The target is a bacterial transcriptional regulator of the HxlR family.

Target sequence: MSKIAKKEPLCEEIAGKGCSLKKVLDIIGGKWKIMILCVIDYNEVVRYGQLNRAVDGITNTMLANSLKELEADGLVERKQYDEMPVRVEYNLTPKAKSLIPILLELKKWGEENL

Starting minibinder: MSEEKKYLVRMARALLKELKKLKEEGASGEEITSSILRILGSFPPIDFEDEENYEAYYDIMNVADAVIDSDGDQYKANSYRDAFIDFLERFLS

The two are predicted to dock like this:
């Protein structure tokens, strides 16, 4: 009994089409976003200052921009409580939580190969 | 005054001075955000041992976050700028 296995390319961009893998890299790529997601995942809820301290080497400009982008891409939820003083919290969205197991596999690959 | 408290006071004073200047100039939300981020860049986080100082640092950073997030809406930016000024004045009093 033979079945012909269809090889699926990892990136359709080679064929001049959009690529889901490239889209993923566009939203979580770069130096900081994966680490920001990891810190939020570990702590469940964080404040801006906690992220600034936890992500080694990130500047305030990079953190602010990264958080705005992660929120715009639906990966991070920002909650603001207009109390005195104002309190701001960040947590992962369900979309980002569904990505965490994939990032754990990347972490495992890194532990085995790097 | 502790070294941690001196650090927070210097940060708060730098922010307050700049925010008042930006208010007098009628600065845009983008300009306010840019200035806050620049000043915060001069005060990298330190390891606070005193719980009161630790909480004060988080309070300052939370209020700064609210201003930074409002830069796309000039009305909100002005409102949170004024709230930040008021907060900093009380912190320093």
């Amino acid at each position: 009994m033979s079945k012909i296995a269809k090889k699926e390319p990892l990136c359709e961009e080679i064929a001049g089409k959009g690529c889901s893998l490239k889209k993923v890299l566009d939203i979580i790529g770069g130096k900081w976003k994966i680490m920001i997601l990891c810190v939020i995942d570990y702590n469940e809820v964080v404040r801006y200052g906690q992220l600034n301290r936890a992500v080694d080497g990130i500047t305030n400009t990079m953190l602010a921009n990264s958080l705005k982008e992660l929120e715009a891409d639906g990966l991070v939820e920002r909650k603001q409580y207009d109390e005195m003083p104002v309190r701001v919290e960040y947590n992962l969205t369900p979309k980002a939580k569904s990505l965490i197991p994939i990032l754990l596999e990347l972490k495992k690959w890194g532990e085995e190969n790097l | 005054m502790s070294e941690e408290k001196k650090y927070l006071v210097r940060m708060a004073r730098a922010l307050l001075k700049e925010l008042k200047k930006l208010k007098e100039e009628g600065a845009s939300g983008e300009e306010i955000t840019s200035s806050i981020l620049r000043i915060l860049g001069s005060f990298p986080p330190i390891d606070f041992e005193d719980e009161e100082n630790y909480e004060a640092y988080y309070d300052i950073m939370n209020v700064a976050d609210a201003v930074i997030d409002s830069d796309g809406d000039q009305y909100k930016a002005n409102s949170y700028r004024d709230a930040f000024i008021d907060f900093l004045e009380r912190f320093l009093s």

All structures and changes in binding described here are computer predictions, not laboratory measurements.

The first variant is E55→P/N62→H, both in the binder's third helix. The starting design, our initial template, has no reliable placement on the target, so neither old residue has contacts to describe. Predicted affinity decreases. The variant has no reliable placement either, though proline tends to disrupt helices and may be a liability here.

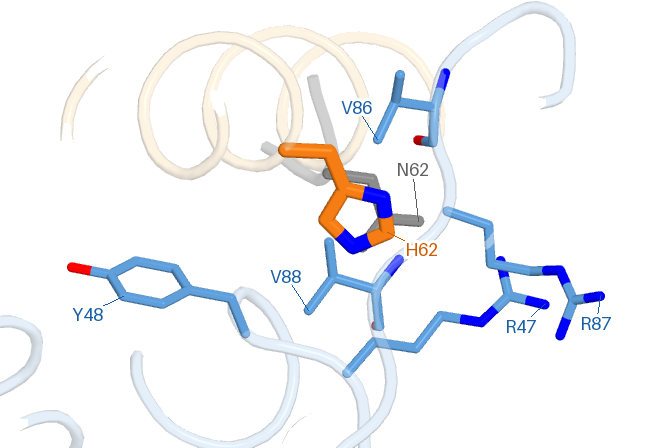
The binder's N62→H swap, with the old side chain in gray, the new one in orange, and target residues including R47, R87 and V88 in blue. These views use one predicted model apiece and draw its polar contacts as dashes; the text follows the consensus of the predictions, so the two can differ.

L37→E/A66→F puts a charge in the binder's second helix and an aromatic ring in its third, again at positions with no known partners. This variant ranks lower than the template. Its position on the target remains uncertain, so contacts cannot tell us which swap is responsible.

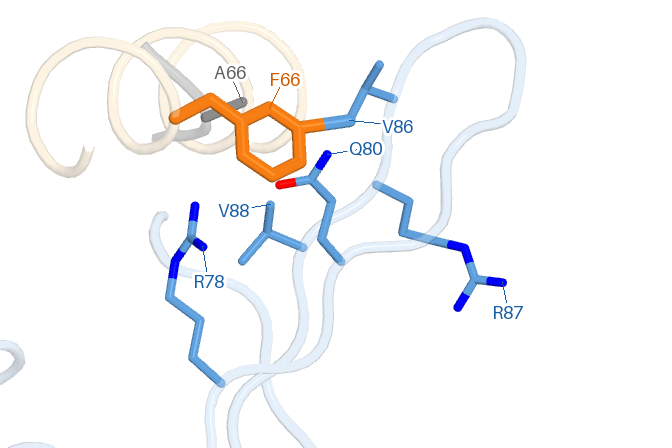
A66→F on the binder, shown with target residues R78, Q80 and V86.

N62→Y/D69→Q enlarges one side chain of the third helix and removes the charge from another. What the old residues touch is unknown. Predicted affinity goes down, and there is no trustworthy interface to explain why.

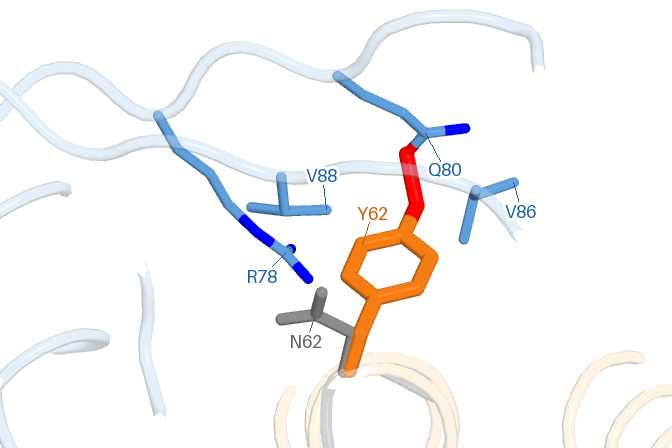
N62→Y with target residues R78, Q80, V86 and V88, the old binder superimposed on the new pose.

I68→E trades a hydrophobic residue of the third helix, with no assignable partner, for an acid. The result ranks lower. Neither design docks convincingly, which leaves the cause open.

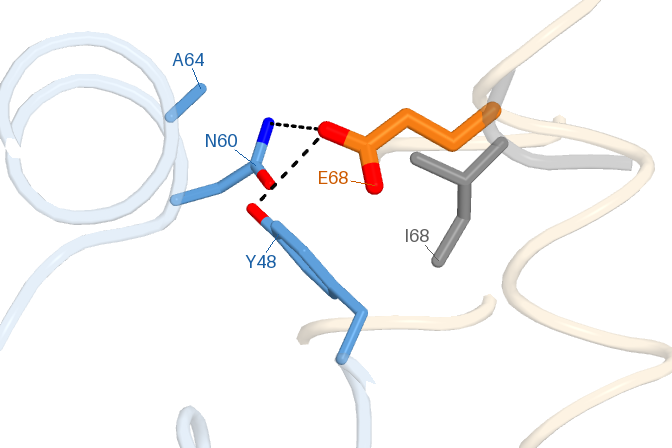
I68→E with target residues Y48, N60 and A64, the old binder overlaid on the new pose.

M61→E/A66→Y brings an acid and a tyrosine into the same helix, replacing nonpolar residues whose contacts are undefined. Predicted affinity decreases. The binding mode is still unresolved, and the starting design remains the template.

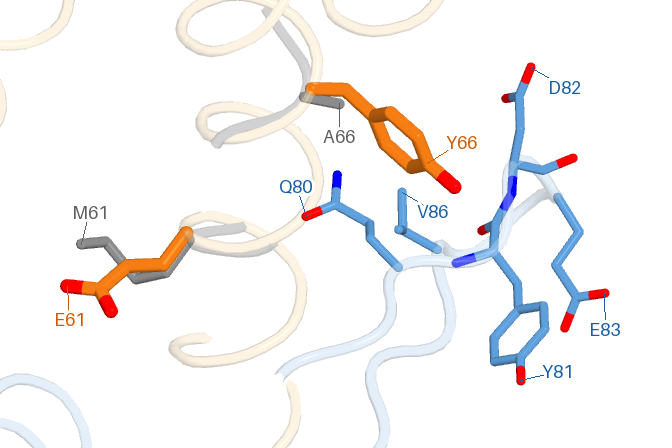
M61→E/A66→Y with target residues including Q80, D82 and V86, the old binder aligned to the new pose.

N62→D turns an amide with no established contacts into an acid of nearly the same shape. Predicted affinity increases sharply, and this variant becomes the template. The binder now has a well-defined place on the target. Its D62 forms a salt bridge with target R47, rests against target R87 and V88, and hydrogen bonds to the backbone of V88. Aspartate seems to have the reach to meet both the arginine and the backbone, and its charge probably helps settle an otherwise marginal interface.

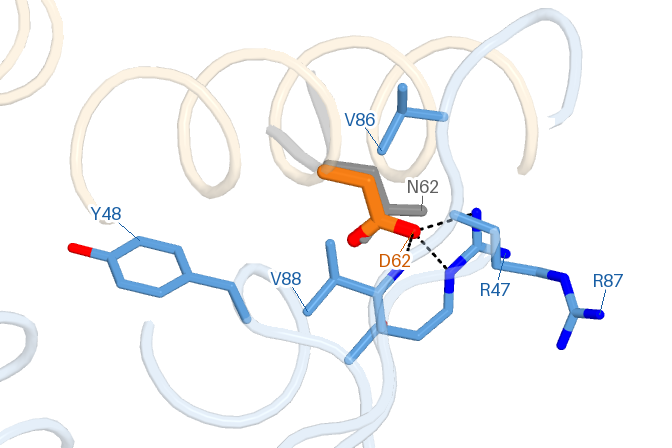
N62→D on the binder, with target residues R47, Y48, V86, R87 and V88.

A66→Q/D71→Q changes a helix alanine that lies against target V86 and a loop aspartate that forms a salt bridge with target K68. The pair ranks lower than the new template. Binder Q66 reaches target Q80 as well as V86, while binder Q71 has no lasting partner. Elsewhere, binder D69 picks up target K68, and binder Y80 loses its hydrogen bonds to target Q80 and D82. Crowding at position 66 or the missing charge at 71 could be responsible.

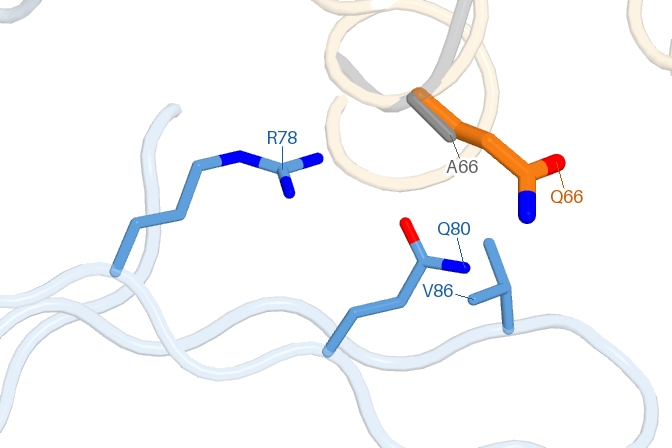
The binder's A66→Q swap beside target R78, Q80 and V86.

In Y58→H/I68→Y, the outgoing tyrosine, on the third helix, lies across target R47, G49, Q50 and R53 and hydrogen bonds to R53. The isoleucine hydrogen bonds through its backbone to target K68. Predicted affinity falls. Binder H58 loses touch with target R53, while binder Y68 keeps the backbone bond and adds contact with target A64. The second helix is affected too, as binder L37 gains target A64 and binder L40 loses target N60. The bulky ring at 68 may disturb that packing, or histidine may suit 58 poorly.

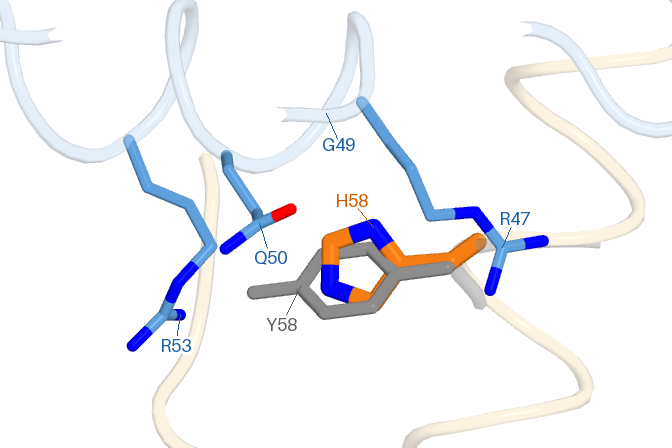
Y58→H on the binder, with target R47, G49, Q50 and R53.

D65→A trims a well-connected residue of the third helix. The aspartate sits against target Y48, V88 and Y90, forms a salt bridge with R78 and hydrogen bonds to Y90. This variant ranks far lower. Of those partners, alanine keeps only Y48. An unfavorable approach between binder D69 and target E71 also disappears, but evidently does not compensate. Since the swap comes alone, it is good evidence that D65 anchors the modelled interface, probably through its carboxylate.

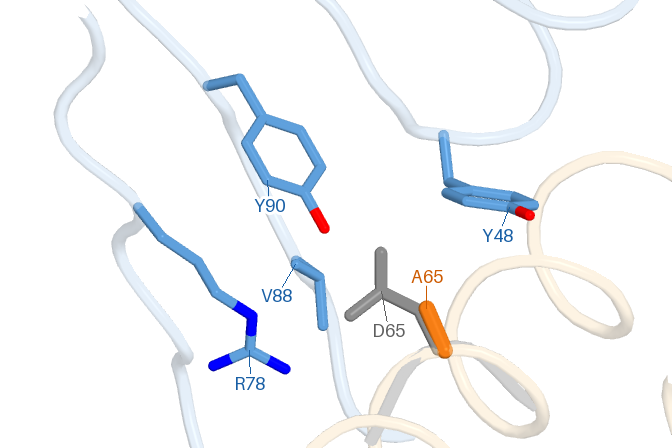
The binder's D65→A swap among target Y48, R78, V88 and Y90.

I68→E comes up again, now on a template where the isoleucine's backbone hydrogen bonds to target K68. Predicted affinity decreases. The glutamate only grazes target A64 and K68, and the backbone bond is gone, although binder L40 gains one to target N60. An acid near a lysine does not guarantee a salt bridge, and here it may shed water without getting much in return.

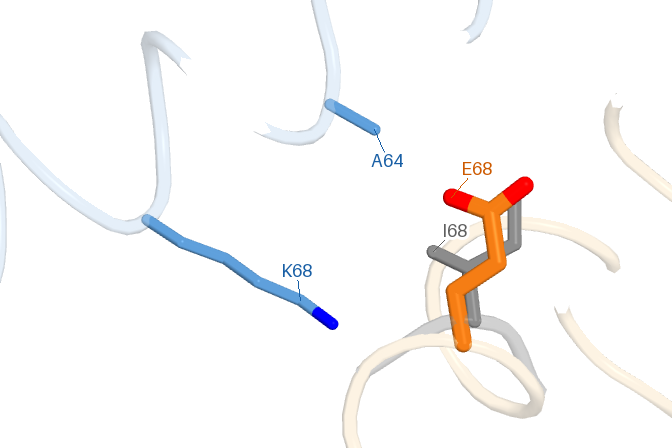
I68→E on the binder, next to target A64 and K68.

D62→T/A66→E replaces the aspartate that engages target R47, R87 and V88, along with the alanine against target V86. Predicted affinity drops steeply, and the binder can no longer be placed with confidence. Threonine branches close to the backbone and may not reach the aspartate's partners, while glutamate may be too large for position 66. Their effects cannot be separated here.

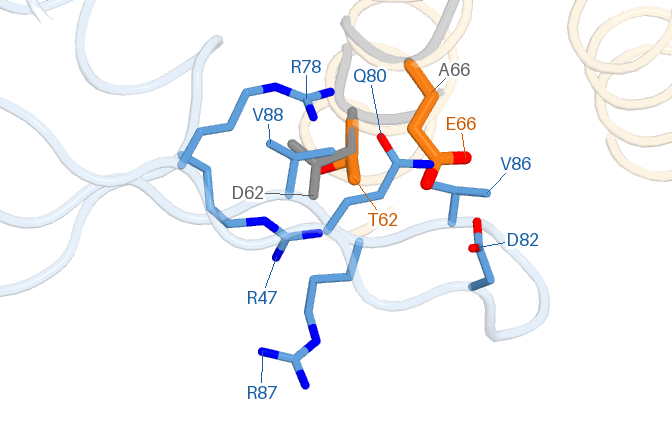
D62→T/A66→E with target residues including R47, V86 and V88, the variant superimposed on the template's pose.

D69→S/Y80→R alters a residue with mixed surroundings: binder D69 forms a salt bridge with target R78 but sits close to the like charge of target E71. Binder Y80, in the fourth helix, hydrogen bonds to target Q80 and D82. The ranking is about the same. The serine only brushes target R78 and the arginine only brushes Q80, while binder L37 shifts from target T61 to A64. Relief from repulsion may offset the lost bonds, or those bonds may be worth little. The template stays as it is.

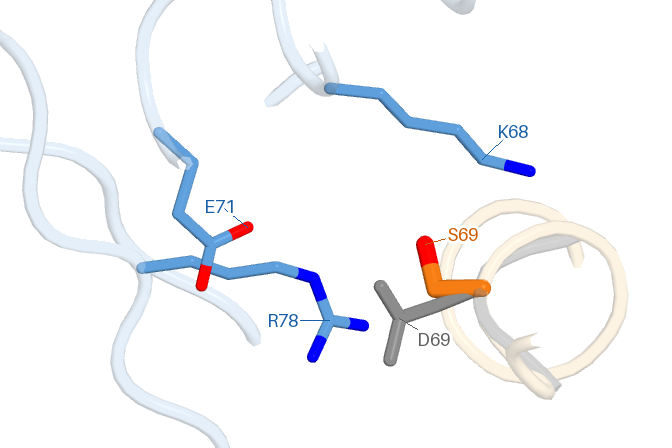
The binder's D69→S swap with target K68, E71 and R78.

P45→D/D69→Y changes a loop proline that rests on target N52 and R53, together with the same aspartate between target E71 and R78. Predicted affinity is essentially unchanged, and neither swap is kept. Binder Y69 lies against both of those neighbors and hydrogen bonds to target E71, whereas binder D45 makes only glancing contact with target N52. A gain at 69 could be cancelling a loss at 45, though both swaps could also be neutral.

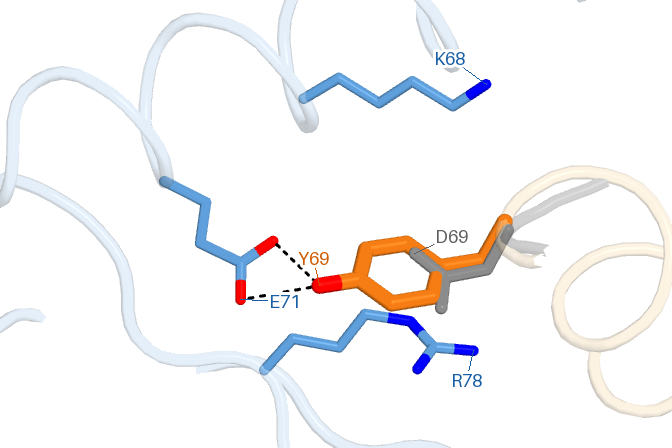
D69→Y on the binder, alongside target K68, E71 and R78.

L37→F/D62→E enlarges the leucine that contacts target N60 and T61 and lengthens the aspartate paired with target R47. The variant ranks far lower, with no dependable docking position. Glutamate preserves the charge, so if position 62 is the cause, the extra length is the likely problem. The phenylalanine could also be crowding the interface at the second helix.

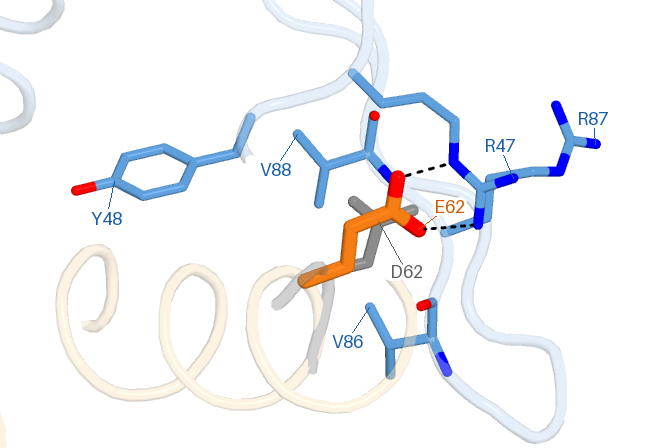
The binder's D62→E swap with target residues including R47, R87 and V88.

V63→Y/D71→E involves a third-helix valine that hardly reaches target P85 and V86, and the loop aspartate paired with target K68. Predicted affinity increases, and both swaps join the template. Binder Y63 settles against target P85 and V86 and hydrogen bonds to the V86 backbone. Binder E71 keeps the salt bridge, and binder D62 gains contact with target V86. The tyrosine's fuller fit against this target loop is a plausible reason, as aromatic rings often sit well on proline, but the longer acid may contribute too.

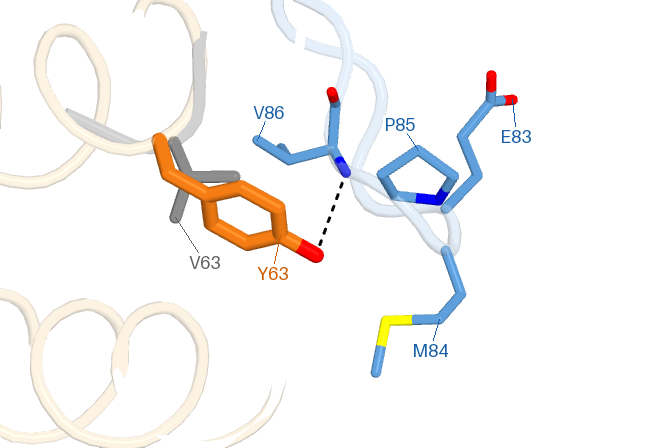
V63→Y on the binder, beside target E83, M84, P85 and V86.

Y58→L/D69→Y replaces the tyrosine that covers target R47, G49 and Q50 and hydrogen bonds to R53, plus the aspartate lying between target R78 and E71. This combination ranks higher and is carried forward as the template. Binder L58 keeps the packing but gives up the hydrogen bond. Binder Y69 contacts target R78 and E71, exchanging a salt bridge and a repulsion for a hydrogen bond to that glutamate. Binder Y54 now meets target R53, and binder Y57 hydrogen bonds to target N52 as binder P45 lets go of it. The smaller leucine may let its neighbors settle while the tyrosine eases a charge conflict, but neither swap is tested alone.

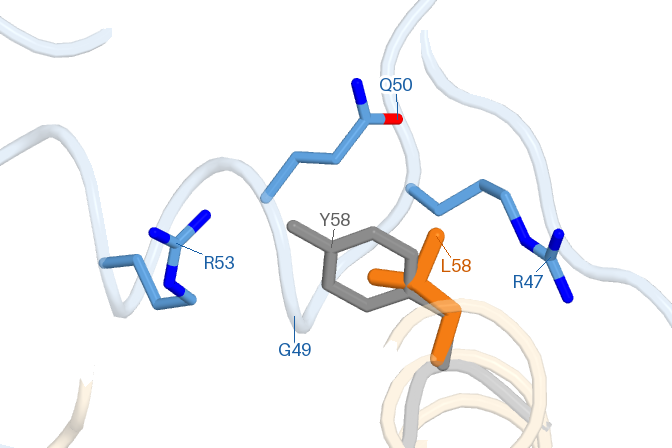
The binder's Y58→L swap with target R47, G49, Q50 and R53.

Y69→F removes the hydroxyl from the ring that lies on target E71 and R78 and hydrogen bonds to the former. Predicted affinity holds about level, so the template keeps its tyrosine. The phenylalanine contacts target L67, K68 and R78. The hydrogen bond appears dispensable, perhaps because the ring finds comparable packing without it.

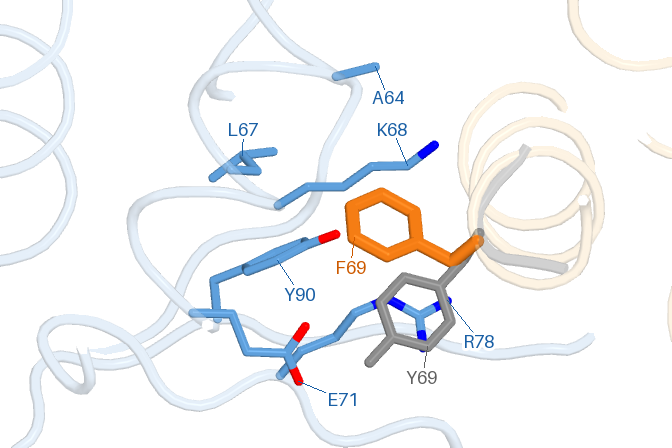
Y69→F on the binder, with target residues including L67, K68, E71 and R78.

D62→N/Y63→S neutralizes the aspartate that bridges to target R47 and shrinks the tyrosine lying on target P85 and V86. The variant ranks about level with the template and is not adopted. Binder N62 hydrogen bonds to target R47 and keeps the bond to the V88 backbone, while binder S63 only skims the loop. Binder A66 and Y80 gain contact with target V86, and binder D86 with target M84, which may compensate. Given how much N62→D does for the starting design, the charge at 62 seems to matter less once other contacts hold the binder in place.

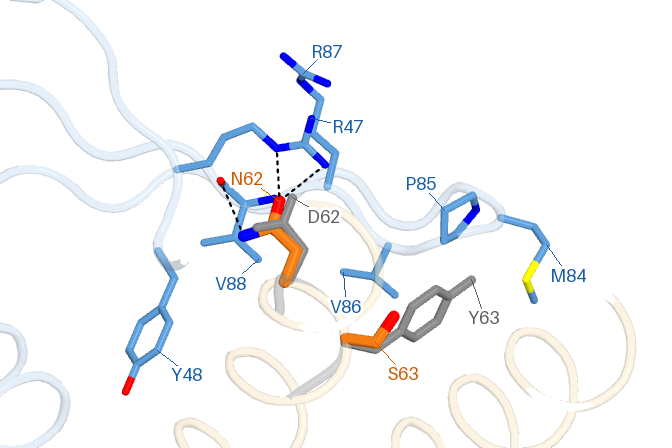
The binder's D62→N/Y63→S swaps with target residues including R47, P85, V86 and V88.

Y57→E changes a third-helix tyrosine that lies against target G49 and R53 and hydrogen bonds to N52. There is no appreciable change in predicted affinity, and the template stands. Binder E57 forms a salt bridge with target R53, but binder D47 loses its own bridge to that arginine. The new acid appears to take over an existing pairing, with little net benefit.

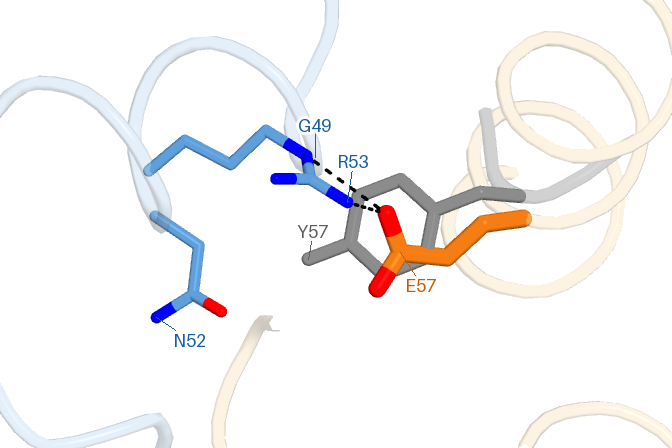
Y57→E on the binder, near target G49, N52 and R53.

The best design overall carries Y58→L/N62→D/V63→Y/D69→Y/D71→E. It ranks far higher than the start, and its interface is predicted with confidence.

Final sequence: MSEEKKYLVRMARALLKELKKLKEEGASGEEITSSILRILGSFPPIDFEDEENYEAYLDIMDYADAVIYSEGDQYKANSYRDAFIDFLERFLS

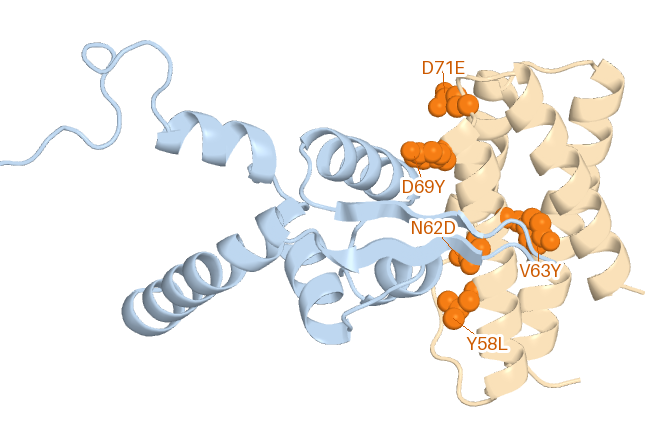
The whole final complex, with the target in pale blue, the binder in pale orange and the side chains that differ from the start as orange spheres.

Against this target, the predictions favor a binder whose third helix presents short polar side chains to the target's arginines and exposed backbone. Binder positions 62 and 65 have the clearest support, since each has a large effect when changed alone. Position 65 calls for an aspartate to engage target R78 and Y90. Position 62 favors an aspartate that meets target R47 and the V88 backbone, although the similarly shaped asparagine is tolerated in a more developed interface.

Around that center, the favored design has leucine at 58 against target R47, G49 and Q50, tyrosine at 63 on target P85 and V86, an aromatic ring at 69 beside target R78, and an acid at 71 for target K68. These preferences are less certain because they come mostly from paired swaps. Position 69 accepts either tyrosine or phenylalanine, and position 57 either tyrosine or glutamate.

The predictions argue against cutting binder position 65 down to alanine or placing glutamate at 68. With the caution that other swaps accompany them, they also disfavor threonine or larger side chains at 62, and glutamine, glutamate or an aromatic ring in place of the small alanine at 66.